Researcher: The target is a Lacal_2735 family protein from Flavobacteriaceae: MSRLNQLKRYRKHLEERYNKLVERANDYKYVDEGKSDRSAFKAMKVLEKLNRIKYLDQEISNAIS

The starting binder is this nanobody: DVQLVESGGGLVQAGGSLRLSCAASGFTTHSSISYWGRQAPGKGREWVSGITYRESETAYASSVKGRFTISRDNAKNTLYLQMNNLKPEDTALYYCARSHFRSLSGLDYWGQGTQVTVSS

Predicted starting complex, target first:
């Protein structure tokens, strides 16, 4: 339970970071296109981490139930 | 009003190629991130590849790097995935997704998917 809760908290943190990076990318899209694209690239790296965590979280949840 | 429609899936033998397309409509601006995901039977969703709007920065999951190529045509508002040297492990429902341009929390747009089946 503690490990599962730690994973859920980390996943939520990454989701929040993804949303902030996307917001920053959108904010600069027509103002500073380079900054916008760098923020979008960072958000893609967060998506990679979220994918790995979603696989693990789903497997653990299925095993417990 | 926003719609993402995938096409180009099908049945193919191992070693073969397919090109997926994702047409988008209802968007007022281009998304900063567009990406492909897939879901195999009995597995969770896997991020496959993503691309940024302007500088064409691309990223790939290690399982597909060197075999898949993401691209986009901003004039047609269309996202592509060229899949070469396909393997049975690539069998999955492939869907496209786009980041929410208004930065609403946790809400990416998703298509319904196109099935890719790779036989040995």
């Amino acid at each position: 339970m503690s490990r599962l809760n730690q994973l859920k908290r980390y996943r939520k943190h990454l989701e929040e970071r993804y949303n902030k990076l996307v917001e920053r990318a959108n904010d600069y899209k027509y103002v500073d296109e380079g900054k916008s694209d760098r923020s979008a690239f960072k958000a893609m790296k967060v998506l990679e981490k979220l994918n790995r965590i979603k696989y693990l979280d789903q497997e653990i949840s299925n095993a417990i139930s | 009003d926003v719609q993402l429609v995938e096409s180009g899936g099908g049945l193919v033998q191992a070693g073969g190629s397919l090109r997926l397309s994702c047409a988008a409509s209802g968007f007022t601006t281009h998304s900063s991130i567009s990406y492909w995901g897939r879901q195999a039977p009995g597995k969770g969703r896997e991020w496959v590849s993503g691309i940024t709007y302007r500088e064409s920065e691309t990223a790939y999951a290690s399982s597909v790097k060197g075999r898949f190529t993401i691209s986009r045509d901003n004039a047609k508002n269309t996202l592509y995935l060229q899949m070469n040297n396909l393997k049975p492990e690539d069998t999955a429902l492939y869907y496209c997704a786009r980041s929410h341009f208004r930065s609403l929390s946790g809400l990416d747009y998703w298509g319904q998917g196109t099935q890719v089946t790779v036989s040995s």

How does it sit?

Modeller: Every structure and binding effect here comes from computation, not measurement. Numbering runs sequentially along each chain, without an antibody scheme.

The nanobody lies across a mostly helical surface. Its CDR1 loop meets target N26 and K29, with binder I33 against target A40, A43 and M44. CDR2 covers target E33, D37 and F41, while CDR3 reaches target Y18, V22 and N26. Binder Y35 and framework W47 rest on target L47. Each step alters the reference, meaning the best binder so far.

Researcher: The first step pairs T52→S with S103→Q. In CDR2, T52 hydrogen-bonds to target D37 and nestles against A40, F41 and M44. In CDR3, S103 only grazes target N19, V22 and E23. What happens?

Modeller: The pair scores below the reference and yields no reliable pose. Serine lacks threonine's methyl group, which may loosen the fit, but either substitution could be responsible.

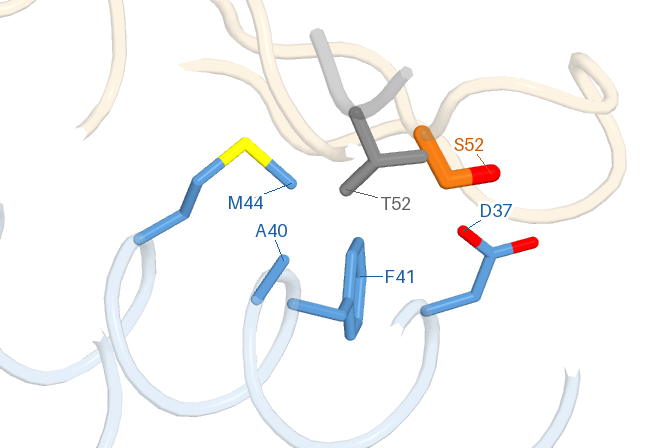
T52→S beside target D37, A40, F41 and M44, with the old side chain gray, the new one orange and target residues blue. Only one of the repeated predictions is pictured each time, with dashes for its possible hydrogen bonds; a bond that most other predictions lack is treated as absent in the text.

Researcher: What about F101→Y in CDR3, where the backbone hydrogen-bonds to target N26?

Modeller: Computed binding is about the same, so the reference stays. Tyrosine only brushes target N26, and its hydroxyl apparently adds little.

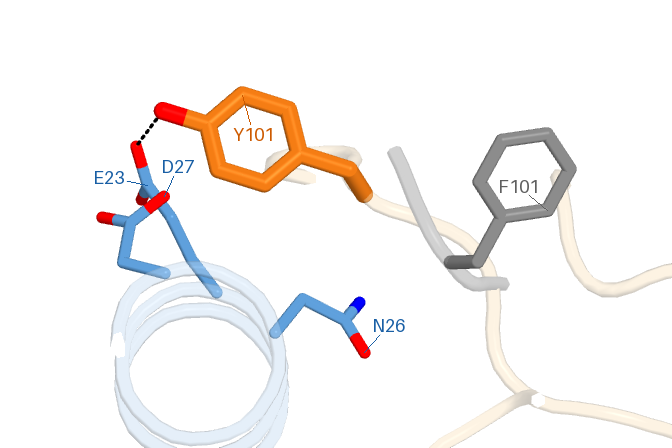
F101→Y near target E23, N26 and D27.

Researcher: E57 in CDR2 leans on target F41. How does E57→W fare?

Modeller: It is predicted to be harmless, but brings no gain and is not kept. Its placement is uncertain, so I cannot say whether the aromatic rings meet.

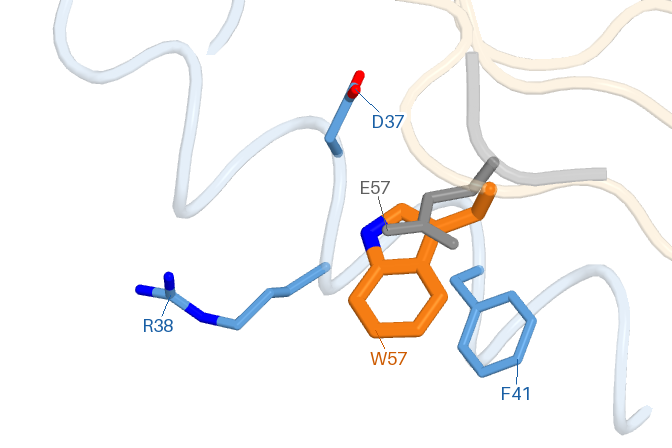
E57→W with target D37, R38 and F41.

Researcher: Next come S32→T and G50→V. S32 in CDR1 hydrogen-bonds to target N26, and G50 in CDR2 lies just within reach of target M44.

Modeller: Together they are disfavored by the calculation, with no dependable structure. Both add a branched side chain close to the backbone, so crowding is plausible at either site.

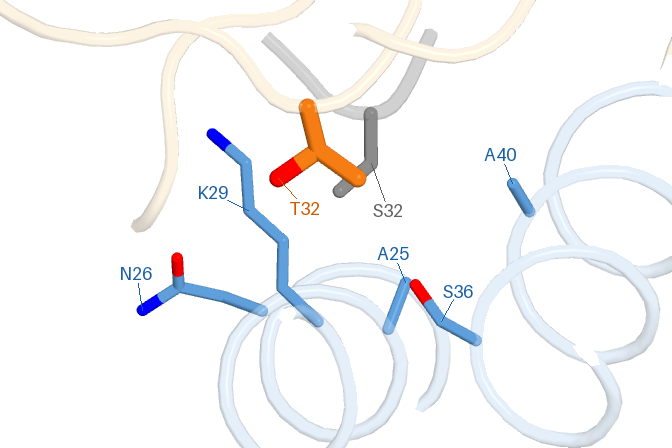
S32→T among target A25, N26, K29, S36 and A40.

Researcher: And L104→I, at a CDR3 position that skims target N19?

Modeller: It scores about level with the reference and is set aside. Isoleucine holds no lasting contact, suggesting that the leucine's light touch matters little.

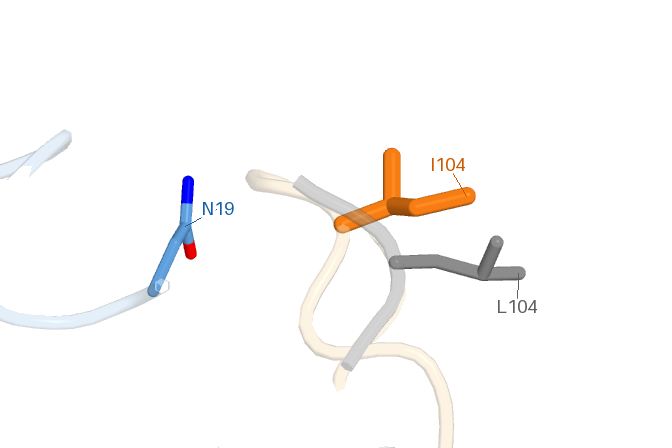
L104→I near target N19.

Researcher: What does G50→Y do to the glycine beside target M44?

Modeller: Computed binding goes down. The pose is unresolved, though a large ring may not fit where there was no side chain.

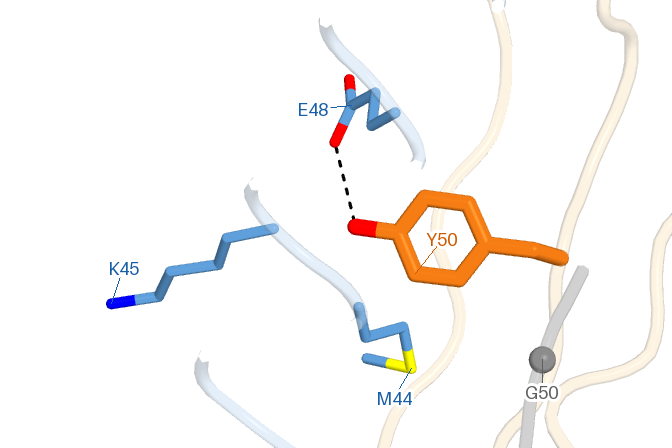
G50→Y with target M44, K45 and E48.

Researcher: How about G50→T, a smaller residue at that same spot by target M44?

Modeller: It also scores below the reference, again without a trustworthy pose. Perhaps even modest bulk is too much, or the backbone needs glycine's flexibility.

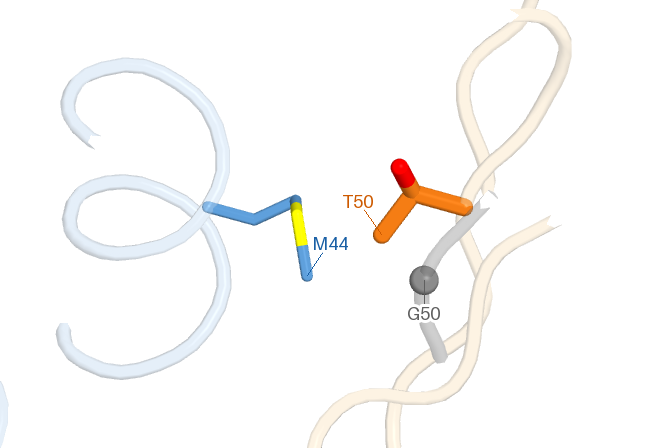
G50→T beside target M44.

Researcher: Y53 in CDR2 rests against target K29. What follows from Y53→E?

Modeller: The substitution is predicted to be harmful, and its contacts are uncertain. Glutamate could in principle pair with lysine, but it gives up the ring's broad surface and brings negative charge near target D37. Either might explain the loss.

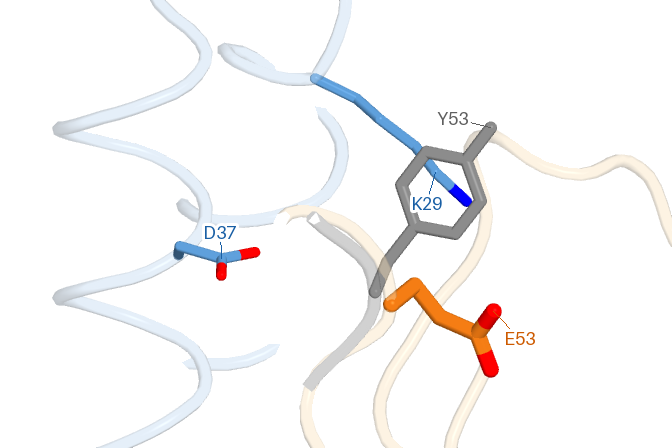
Y53→E laid onto the earlier design's pose, with target K29 and D37.

Researcher: Take H30→Y in CDR1, whose backbone hydrogen-bonds to target K29.

Modeller: Computed binding hardly moves, and histidine stays. The tyrosine lies against target N26 and K29 and hydrogen-bonds to S36, so new contacts do not necessarily mean a better design.

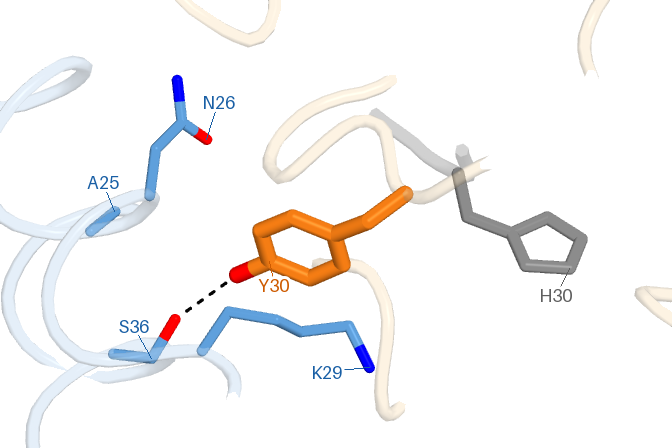
H30→Y with target A25, N26, K29 and S36.

Researcher: T52→F replaces the threonine that bonds to target D37 and sits against A40, F41 and M44. What is the result?

Modeller: The calculation disfavors it and gives no clear pose. Phenylalanine cannot make that side-chain hydrogen bond and is probably too large for the space.

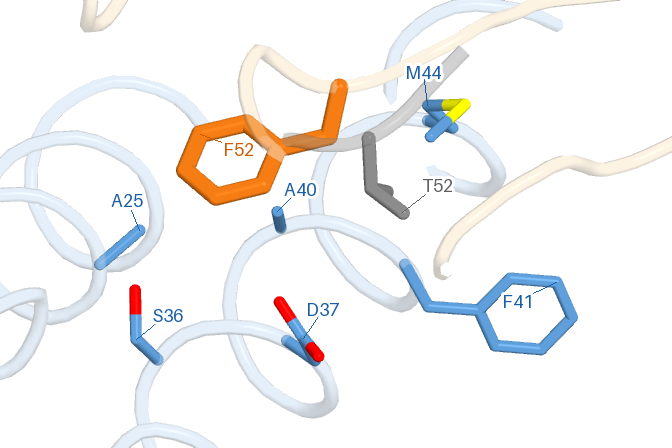
T52→F amid target residues including D37, A40, F41 and M44.

Researcher: L107 in CDR3 has no persistent contact with the target. What about L107→I?

Modeller: It scores above the reference and is carried forward. Isoleucine makes no persistent contact either, so the interface does not explain the gain. An effect on the loop's shape is one possibility.

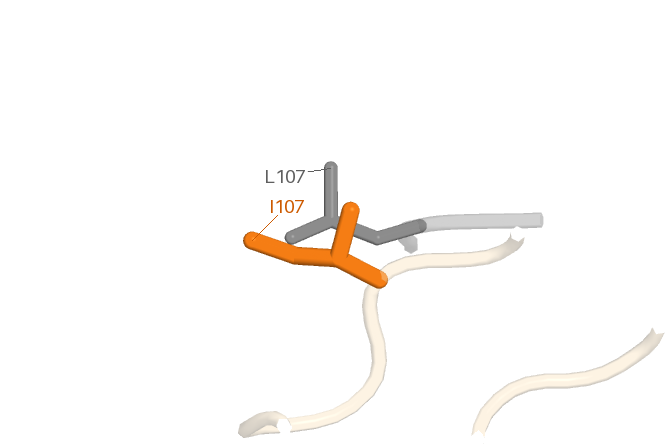
L107→I, with no target residue close enough to be drawn.

Researcher: On that new reference comes G50→E, at the glycine lightly touching target M44.

Modeller: Computed binding goes down sharply, and no pose is credible. Tyrosine, threonine and glutamate all lose here, which suggests a lack of room. Burying a charge beside methionine may add to the penalty.

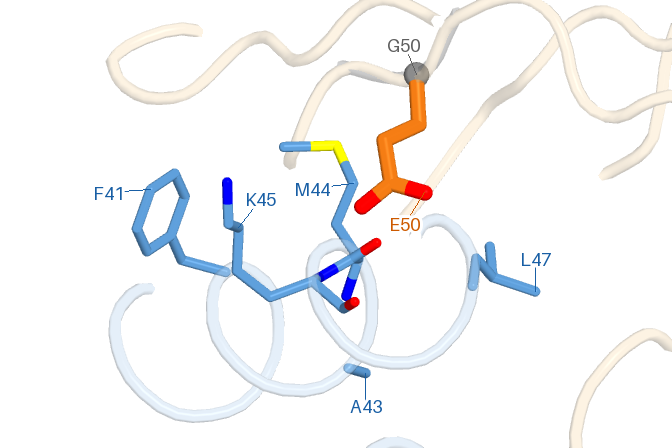
G50→E laid onto the earlier design's pose, with target F41, A43, M44, K45 and L47.

Researcher: Now S32→G with F101→L. Binder S32 bonds to target N26, while F101 in this reference just skirts target N26 and K29.

Modeller: The pair scores far below the reference and cannot be placed reliably. Glycine removes the hydrogen-bonding hydroxyl, and leucine removes a ring that might support CDR3. Their shares of the loss cannot be separated.

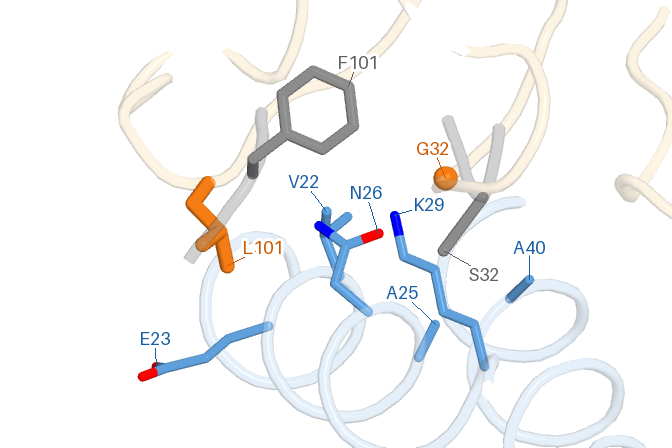
S32→G and F101→L near target residues including V22, N26 and K29.

Researcher: What of S32→L with R54→A? The serine bonds to target N26, and R54 in CDR2 lies along target E33, forming a salt bridge.

Modeller: That combination is predicted to be harmful, with its geometry left in doubt. Neither new side chain can make those polar interactions, a likely cost. Every step changing S32 has lost ground, though always alongside another substitution.

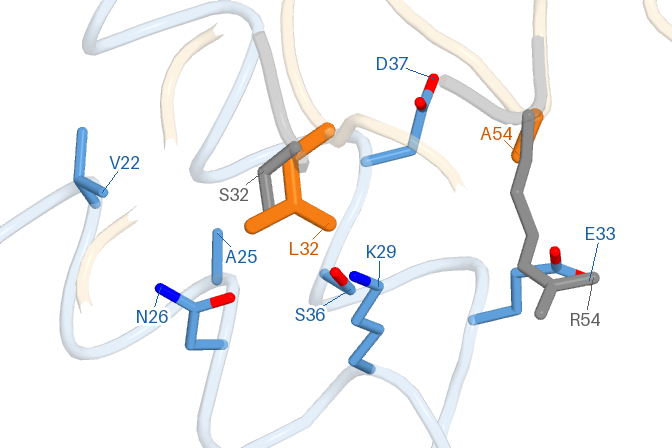
S32→L and R54→A with target residues including N26, K29, E33 and D37.

Researcher: Consider E55→Y and E57→R, both in CDR2. Binder E55 presses against the similarly charged target D37 and shares a backbone hydrogen bond with it. Binder E57 rests on target F41.

Modeller: Computed binding goes up by a large margin, and this becomes the reference. Binder Y55 keeps the backbone bond and spreads over target E33, G34 and D37. Binder R57 still meets target F41 and adds a salt bridge to D37. Elsewhere, binder R54 gains a hydrogen bond to the backbone of target K29, while binder W47 loses its packing against target N51.

The likely reason is that an acidic patch now faces a neutral ring and a positive charge in place of repelling glutamates. Neither substitution can be credited alone.

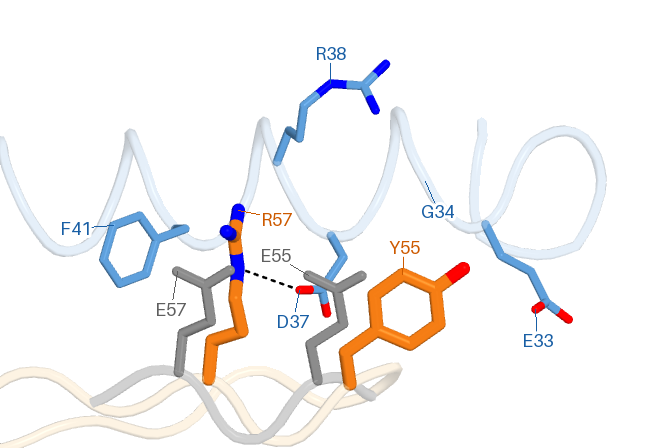
E55→Y and E57→R with target E33, G34, D37, R38 and F41.

Researcher: In CDR3, F101→Y comes with G106→V. F101 grazes target N26 and K29, and G106 grazes target N19. How does that compare?

Modeller: It scores below the new reference. Yet binder Y101 hydrogen-bonds to target E23 and lies against E23 and N26, binder V106 meets target Y18, N19 and V22, and binder W47 gains contact with target M44. These contacts do not account for the decline, though loop strain might.

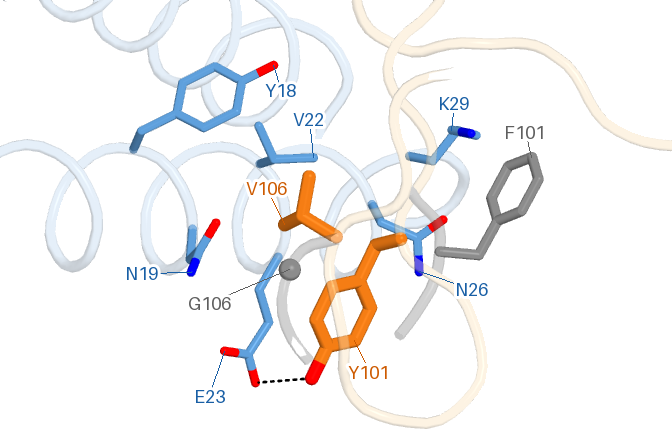
F101→Y and G106→V with target Y18, N19, V22, E23, N26 and K29.

Researcher: And F101→Y alone, from the same faint contact with target N26 and K29?

Modeller: It is predicted to be harmless, leaving the reference unchanged. Tyrosine touches those residues just as lightly, and binder H100 loses its hydrogen bond to target N19. This points to G106→V, alone or in combination, as the previous step's problem.

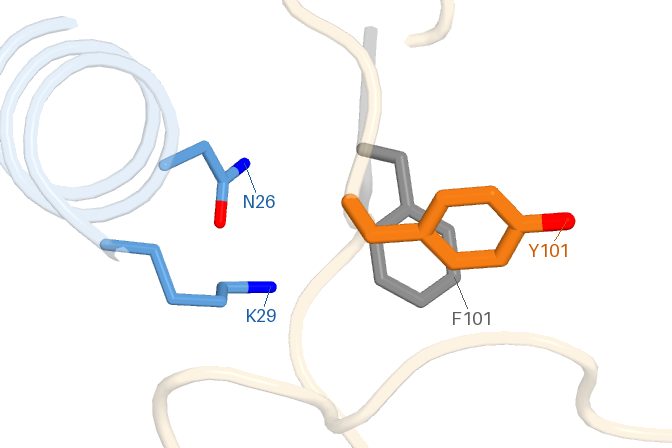
F101→Y beside target N26 and K29.

Researcher: What about T29→A with H100→V? T29 in CDR1 hydrogen-bonds to Y30 in a target loop. H100 in CDR3 hydrogen-bonds to target N19, rests on V22 and has a backbone bond to N26.

Modeller: The pair is disfavored by the calculation. Binder A29 loses steady contact, and V100 only brushes target N26. Binder S99 gains a hydrogen bond to target Y18, while binder D108 stops packing against it. The lost interactions probably outweigh the new one.

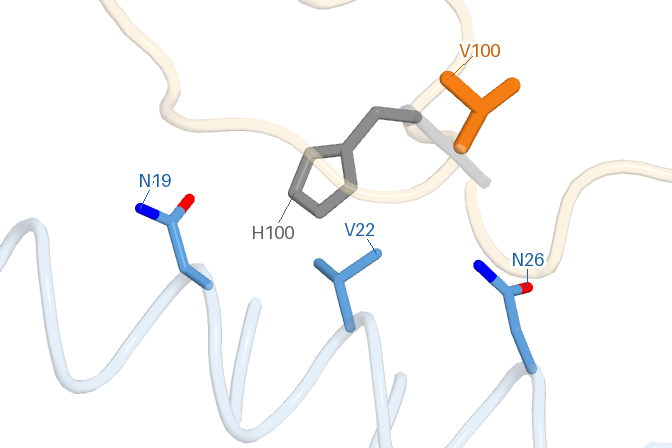
H100→V with target N19, V22 and N26.

Researcher: How does H100→V do by itself, replacing the histidine that meets target N19, V22 and N26?

Modeller: Computed binding goes down, so this substitution is enough to do harm. Valine scarcely reaches target V22 and N26, although binder S99 again bonds to target Y18. Since losing the N19 bond was tolerated with F101→Y, histidine's overall fit probably matters more than that bond alone.

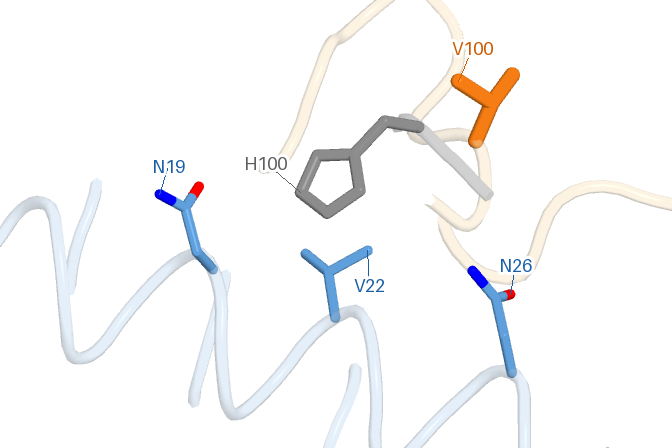
H100→V near target N19, V22 and N26.

Researcher: Which design comes out best?

Modeller: The one carrying L107→I, E55→Y and E57→R. It scores far above the start, with moderate confidence in its predicted interface. Its sequence is: DVQLVESGGGLVQAGGSLRLSCAASGFTTHSSISYWGRQAPGKGREWVSGITYRYSRTAYASSVKGRFTISRDNAKNTLYLQMNNLKPEDTALYYCARSHFRSLSGIDYWGQGTQVTVSS

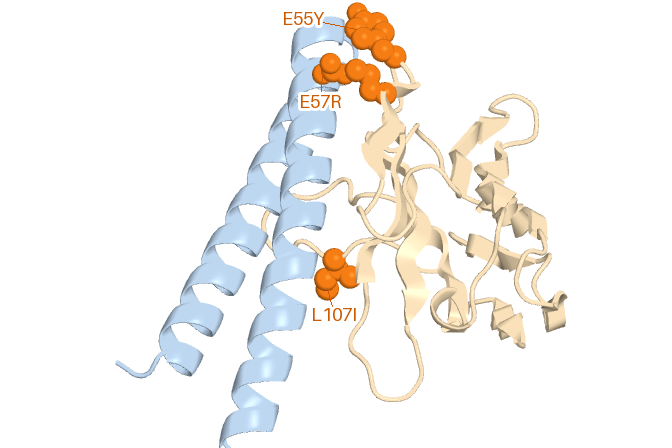
The whole final complex, with the target pale blue, the binder pale orange and side chains that differ from the start as orange spheres.

Researcher: So what does this target want from a binder?

Modeller: The predictions favor a CDR2 that complements acidic target E33 and D37, with arginines at binder 54 and 57, tyrosines at 53 and 55, and a small, hydrogen-bonding threonine at 52. Binder I33, Y35 and W47 cover the nonpolar stretch of target A40, M44 and L47, though no step varies them. Polar T29, S32, H100 and D108 on the binder supply hydrogen bonds to target Y30, N26, N19 and Y18. Isoleucine is favored at binder 107 for unclear reasons.

In the binder, the calculations argue against acidic side chains near target D37, larger residues at 50 or 52, valine at 100 and probably valine at 106. They favor matching charge and fitting the available space over simply adding contacts.